Side-chain swaps in a minibinder against a DUF4251 protein

The target is a DUF4251 domain-containing protein from Chitinophagaceae, and the sequence here may be just one domain of it. Its site is a set of strands and their neighboring loops, offering small polar side chains, exposed backbone, a few hydrophobic patches and several positive charges.

Target sequence: MKNVWLAIIAFICLPAIGWAQQPKKDKKAEIKAIVEAQNYVFKAQTALPTAGTTRQLTSDYSLQVSKDTIVSDLPYFGRAFTAPLNPSEGPLQFTTTKFQYMVSTNKKGGWNVTITPQDVSDPHELIMTIFDNGSASMVVNSTNRQPISFNGYITAKK

The binder is a three-helix miniprotein of 83 residues. Every structure and binding outcome below is predicted by a model, and none is measured in an experiment.

Starting design: SDLEEEYRRIREQMRRLLEEMEREIREAGPDNPVAREYREGLAFYQRRLAGVDDEQLQTLFQQFQANLRLFRRLLEEERRRQQ

Predicted structure:
Amino acid sequence: MKNVWLAIIAFICLPAIGWAQQPKKDKKAEIKAIVEAQNYVFKAQTALPTAGTTRQLTSDYSLQVSKDTIVSDLPYFGRAFTAPLNPSEGPLQFTTTKFQYMVSTNKKGGWNVTITPQDVSDPHELIMTIFDNGSASMVVNSTNRQPISFNGYITAKK
Amino acid sequence: SDLEEEYRRIREQMRRLLEEMEREIREAGPDNPVAREYREGLAFYQRRLAGVDDEQLQTLFQQFQANLRLFRRLLEEERRRQQ
């Protein structure tokens, strides 16, 4: 298996093999610590709307997660469907201080996080999959517009 | 393995739901505005499922399920307006 230990995700933070460190272990422990502390930033690199072209993101788009506050600064691409149609053209920019936060571990490692804001009208749900190396994906579910996904990674807050 | 079996189940479940969605679009008829708007969404998910690797499959499926729920709600609302 020529590329079994060469996951696409690993290239983001792949250390040189052979230097002690075990940066993989240090990275996994770092990711575990910030996820368990509920204190991290999701940095969006790619937006995947329901229709149209995948978008590479060059601005500093993020979801900041803490125990009492979540701050979103994410773009939106997609369609809004309400009757009468009211196109939601605004970005996913909000702050929520009343939300449900559920986290579970995956069998092969990593975490699933579900965030349900209760003090904003949109979105009503964010579902994040976090891998041991810090790579992450997120689905943002809106009430009146098509869902959008993001690929990116999590990192510690500064 | 358990993980390969899980991915196989997700792909099969998504295929079944895509078939259901296709029928729902067809039954709503060519002039239903919700069905018309969601034909592109159906085609998009059909293509993505065919090309997605296992690592992105869970996220794709979750996005699809959310979109399917929105579609079904909009379709029911349209049905009520036509009464």

At the start, helix 3 of the binder lies across the target's strands and the loop from T143 to P147. Helix 2 meets target T50, A51, R79 and F81, while helix 1 reaches target K108. Each mutant is made from, and compared with, the best sequence so far, called the working design. Swaps always refer to binder residues.

The first mutant combines Y38E and L70A, and is predicted to fall far short of the starting design. Binder Y38 rests against target F81 and binder L70 against target R145, but the mutant cannot be placed reliably on the target. Both swaps remove hydrophobic surface, a plausible cause, though their effects cannot be separated.

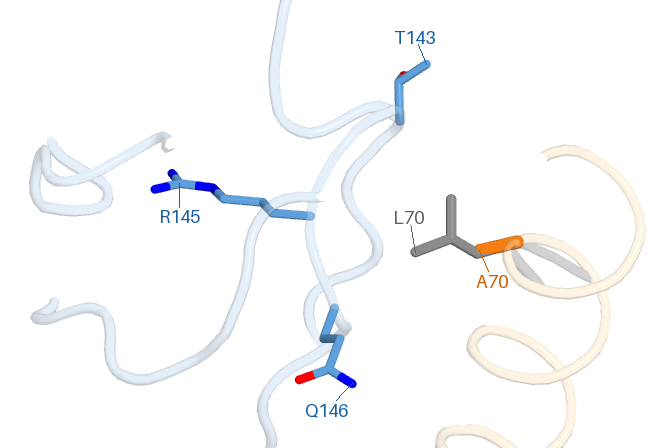
L70A, laid onto the earlier pose, with the old side chain in gray, the new one in orange, and target T143, R145 and Q146 in blue. Here and below, any dashes link polar atoms that lie close in one sampled model; the text follows the consensus of the predictions, so the two can differ.

Next the binder receives L3D, and predicted binding hardly changes. Like the leucine, the aspartate lies against target K108, and it adds a salt bridge to target K107. Elsewhere, binder F44 loses touch with target A51. Exposed salt bridges compete with water, so this one may gain little. The working design keeps L3.

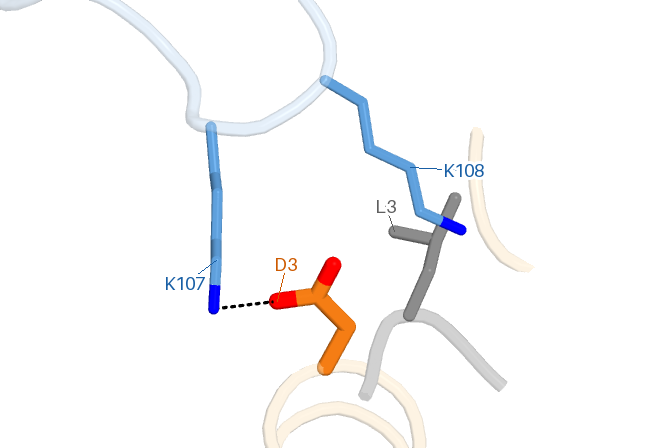
L3D beside target K107 and K108.

Predicted binding for the Q63V and L74F mutant is far weaker than for the working design. Binder Q63 hydrogen bonds to the target's L48 backbone and S149 while fitting against V139 and P147, and binder L74 touches target F81. No trustworthy pose emerges for the mutant. Valine's side chain cannot make those hydrogen bonds, but this pair alone cannot tell us which swap is responsible.

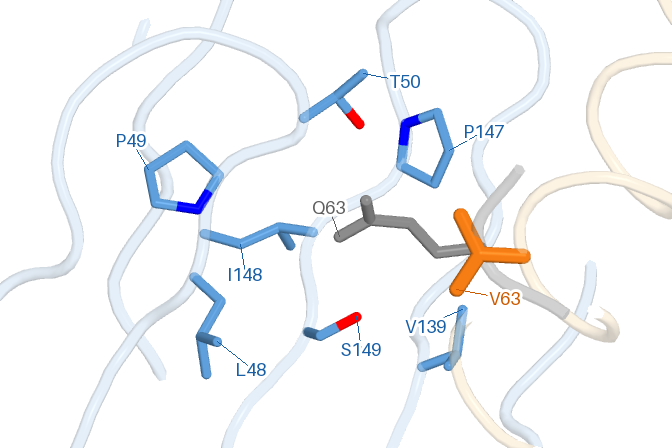
Q63V among target L48, T50, V139, P147 and S149.

All told, the mutant with E37A and R48W is expected to bind far more weakly. Binder E37 forms a salt bridge with target R79 and leans on F81, whereas binder R48 only grazes target L48. Losing the acid could matter, as could the bulk of tryptophan, but the mutant's placement is too uncertain to say.

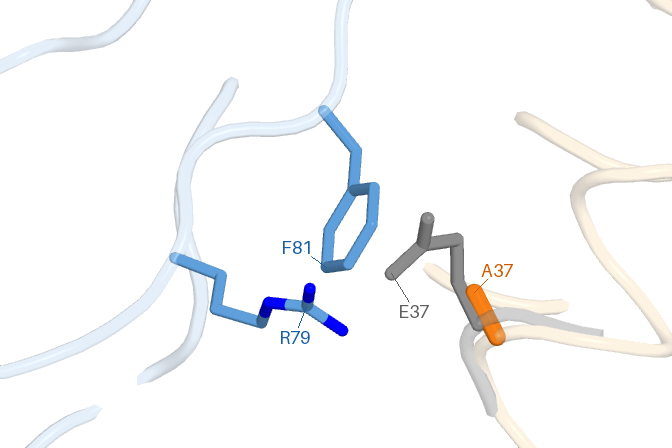
E37A, laid onto the earlier pose, with target R79 and F81.

Built into the working design, Q63M and R73H greatly loosen predicted binding. Methionine has roughly the reach of glutamine but lacks its amide. Histidine is shorter than binder R73, which hydrogen bonds to the target's T143 backbone and N144. Two polar attachments are therefore at risk together, and the model settles on no dependable arrangement.

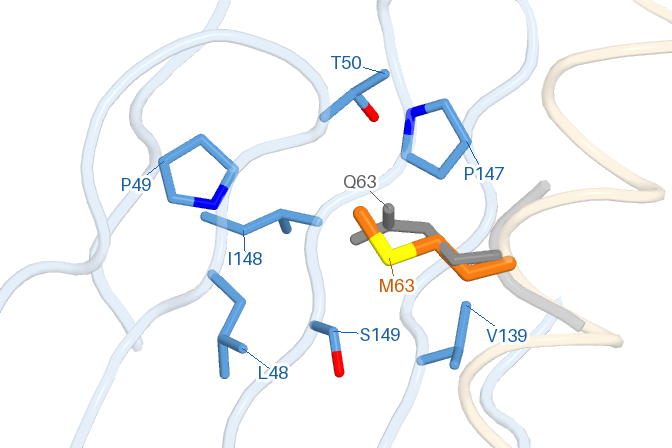
Q63M among target L48, T50, V139, P147 and S149.

On its own, L74F is predicted to outperform the working design. Both side chains contact target F81, and an aromatic ring may fit that aromatic partner better. Binder E40 now meets target A51, and binder Q63 gains a hydrogen bond to the target's P147 backbone, although binder N67 and L70 lose their respective contacts with target T50 and R145. L74F is carried forward. Its success also points to Q63V as the harmful half of the earlier pair.

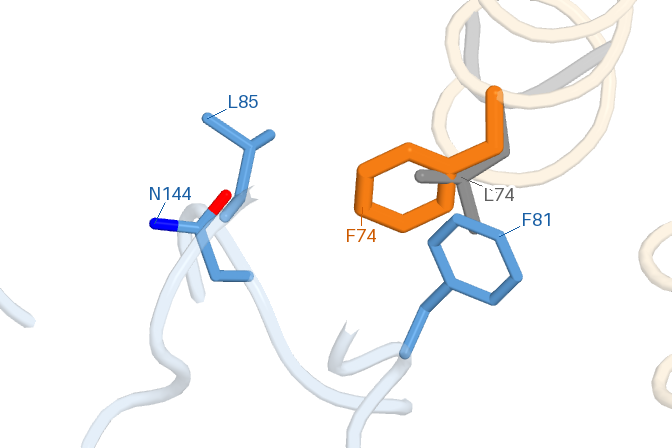
L74F with target F81, L85 and N144.

The next swap is Y7D, and the predicted outcome is a large improvement. The tyrosine has no lasting contact with the target, while the aspartate forms a salt bridge with target K108. That lysine also gains a hydrogen bond with the backbone of binder D54, and binder L3 reaches target K107. A well-placed negative charge seems to secure this positive loop. Y7D joins the working design.

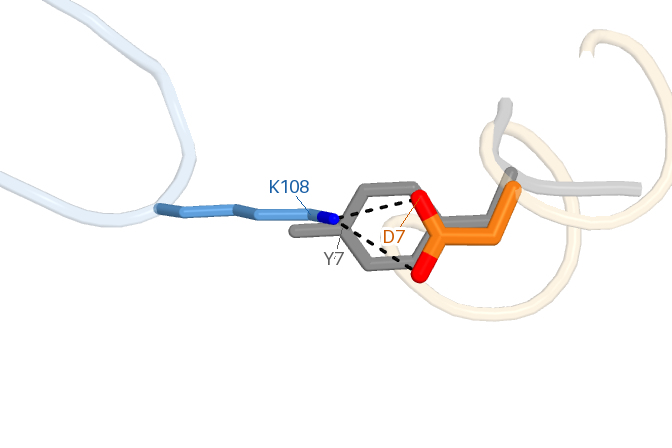
Y7D beside target K108.

Modelled binding strength for Q63A is far lower than for the working design. Here the glutamine hydrogen bonds to target T50 and S149 and to the backbone of L48 and P147. Alanine still touches target V139, and its backbone bonds to N141, but the side-chain network disappears. Binder R73 also loses its bond to target N144. An amide can both donate and accept hydrogen bonds, which may explain why the alanine, valine and methionine mutants all fare poorly.

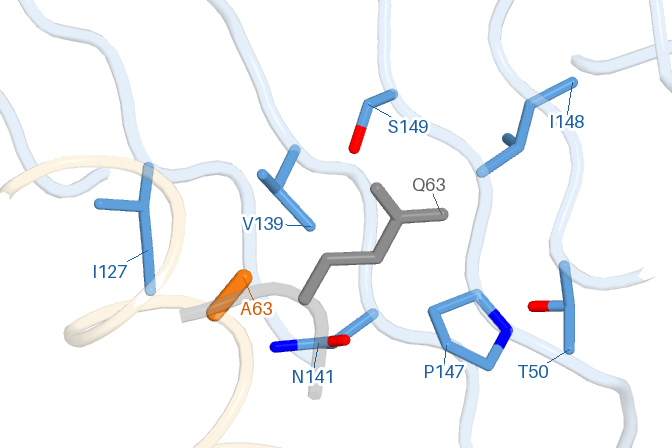
Q63A among target T50, V139, N141, P147 and S149.

Overall, the R48I mutant is predicted to bind much more weakly. The arginine only brushes target L48 and the isoleucine makes no consistent contact, so direct contacts do not explain the drop. The effect may be indirect: binder Y45, Q58 and Q63 lose hydrogen bonds to target T50, N112 and the P147 backbone, respectively, though binder N67 regains one to T50.

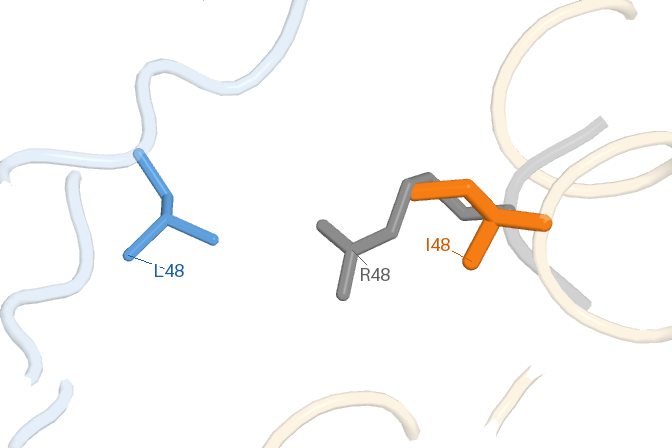
Binder R48I beside target L48.

Introduced together, L3T and E77M loosen predicted binding. Threonine keeps the leucine's contacts with target K107 and K108. Binder E77 has no regular partner on the target, and methionine merely skims target P84 and L85. These contacts offer no clear reason for the decline, and neither swap is kept.

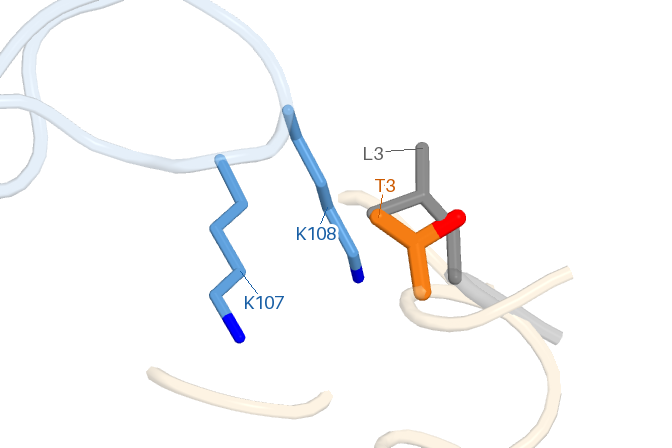
L3T beside target K107 and K108.

The E55V mutant roughly matches the working design in predicted binding. The glutamate lies against target F131, which the shorter valine scarcely reaches. A more hydrophobic side chain presumably gains little if it stops short of the ring. E55 stays.

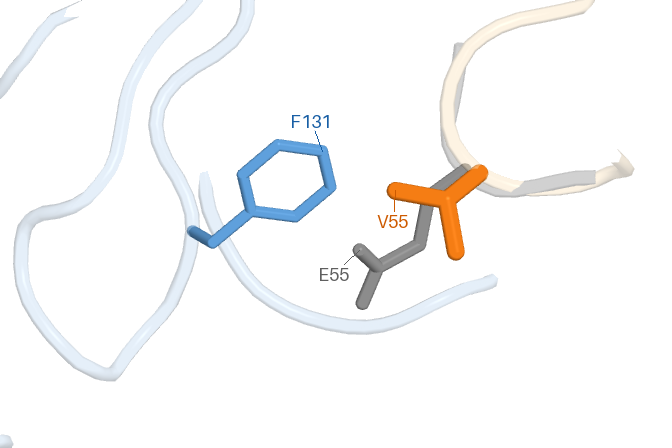
E55V beside target F131.

The binder next takes E37D and E77D, and the computed outcome is a steep decline. Binder E37 sits against target F81, binder E77 has no stable target contact, and the mutant yields no reliable pose. Both swaps preserve charge while removing one carbon. Lost reach at position 37 is a reasonable suspect, but aspartate is also less favorable in helices, so either could contribute.

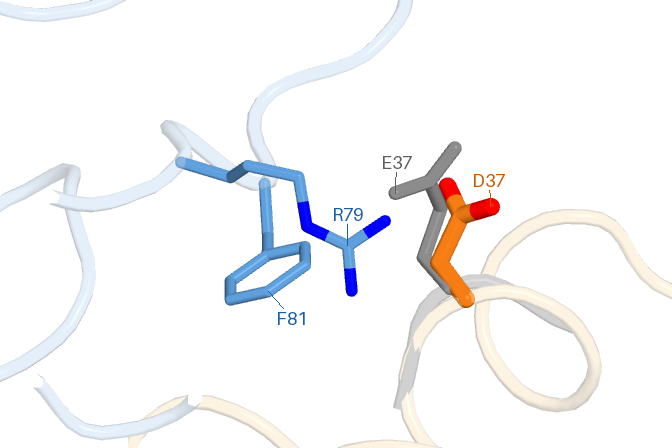
E37D, laid onto the earlier pose, with target R79 and F81.

With E40D and R81M, predicted binding is far weaker than for the working design. Binder E40 touches target A51 and forms a salt bridge with R79, while binder R81 has no persistent contact. The mutant's position on the target is unresolved. A shorter acid may fail to span both partners, although the other swap cannot be excluded.

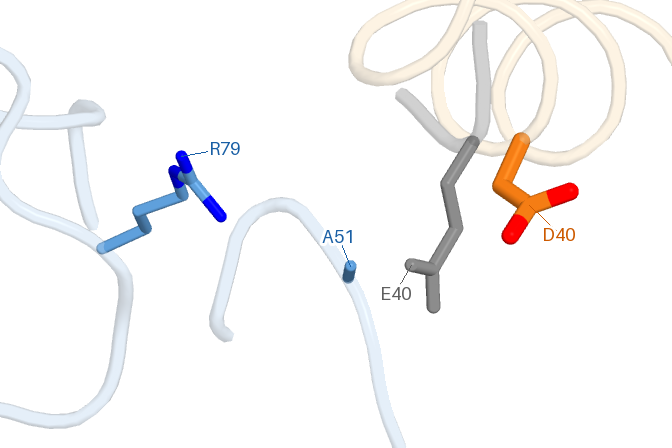
E40D with target A51 and R79.

Taken together, F44Q and L70G are expected to weaken binding greatly. Binder F44 rests on target T50, whereas glutamine just brushes G52. Binder L70 lightly touches the target loop from S142 to P147, and glycine gives that up and may destabilize helix 3. The binder shifts: its E37 and Y38 find target Q146 and T50, while its E40 and Y45 leave target A51 and T50. Neither swap can be blamed alone.

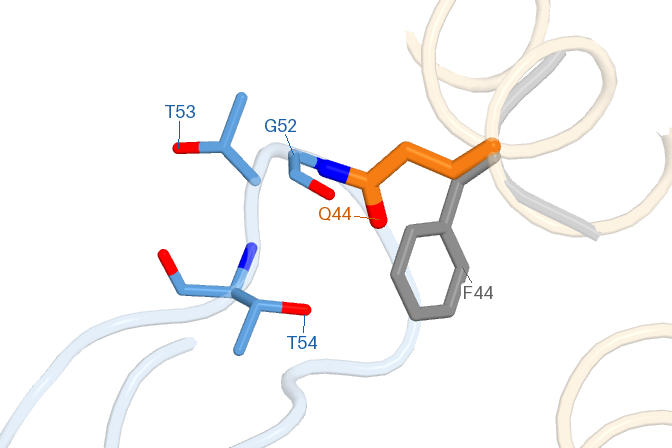
F44Q, with the old binder laid onto the new pose, near target G52, T53 and T54.

Built into the working design, R48P and R69K sharply loosen predicted binding. Binder R48 grazes target L48, binder R69 is in slight contact with target E125 and N141, and the mutant has no credible pose. Proline may disrupt helix 2, though R48I suggests that losing the arginine is itself costly. R69K is untested alone, and neither swap is kept.

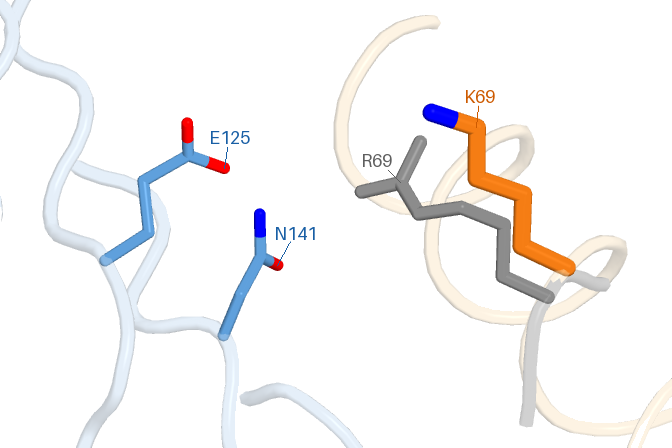
R69K beside target E125 and N141.

The mutant with F44N and Q58D is predicted to outperform the working design by a wide margin. Where phenylalanine simply rests on target T50, asparagine hydrogen bonds to the backbone of target P49, T50 and G52. At binder position 58, a hydrogen bond to target N112 gives way to a salt bridge with K108. Binder Y38, E40 and R48 also gain contacts with target Q146, G52 and L48, respectively. A small amide plausibly suits exposed loop backbone, and an acid suits the lysine, but their shares of the gain are unknown. Both are kept.

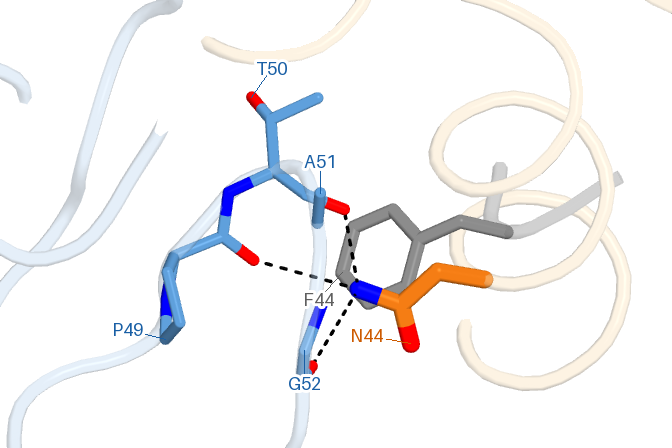
F44N with target P49, T50, A51 and G52.

The best design overall carries Y7D, F44N, Q58D and L74F. It is predicted to bind far better than the start, and its interface is modelled with confidence.

Final design: SDLEEEDRRIREQMRRLLEEMEREIREAGPDNPVAREYREGLANYQRRLAGVDDEQLDTLFQQFQANLRLFRRFLEEERRRQQ

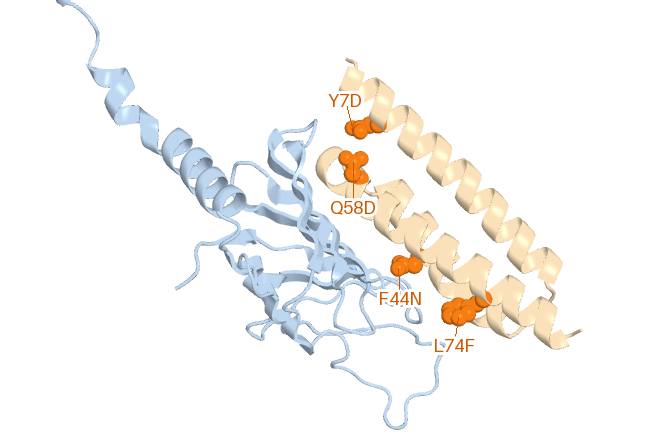
The final complex, with the target in pale blue, the binder in pale orange and side chains that differ from the start as orange spheres.

The predictions favor a binder with glutamine at position 63, bonding to target backbone and S149, and phenylalanine at 74 against target F81. They favor aspartate at 7 facing target K108 and, as a pair, aspartate at 58 for the same lysine with asparagine at 44 for the target's P49 to G52 stretch. Arginine is preferred at binder position 48 despite its modest direct contact. With evidence only from paired swaps, they also favor keeping binder E37 and E40 near target R79, and binder Y38, L70 and R73 along the target's T143 to P147 loop. They disfavor removing the amide at 63 and, less certainly, shortening those glutamates or putting glycine or proline within the interface helices.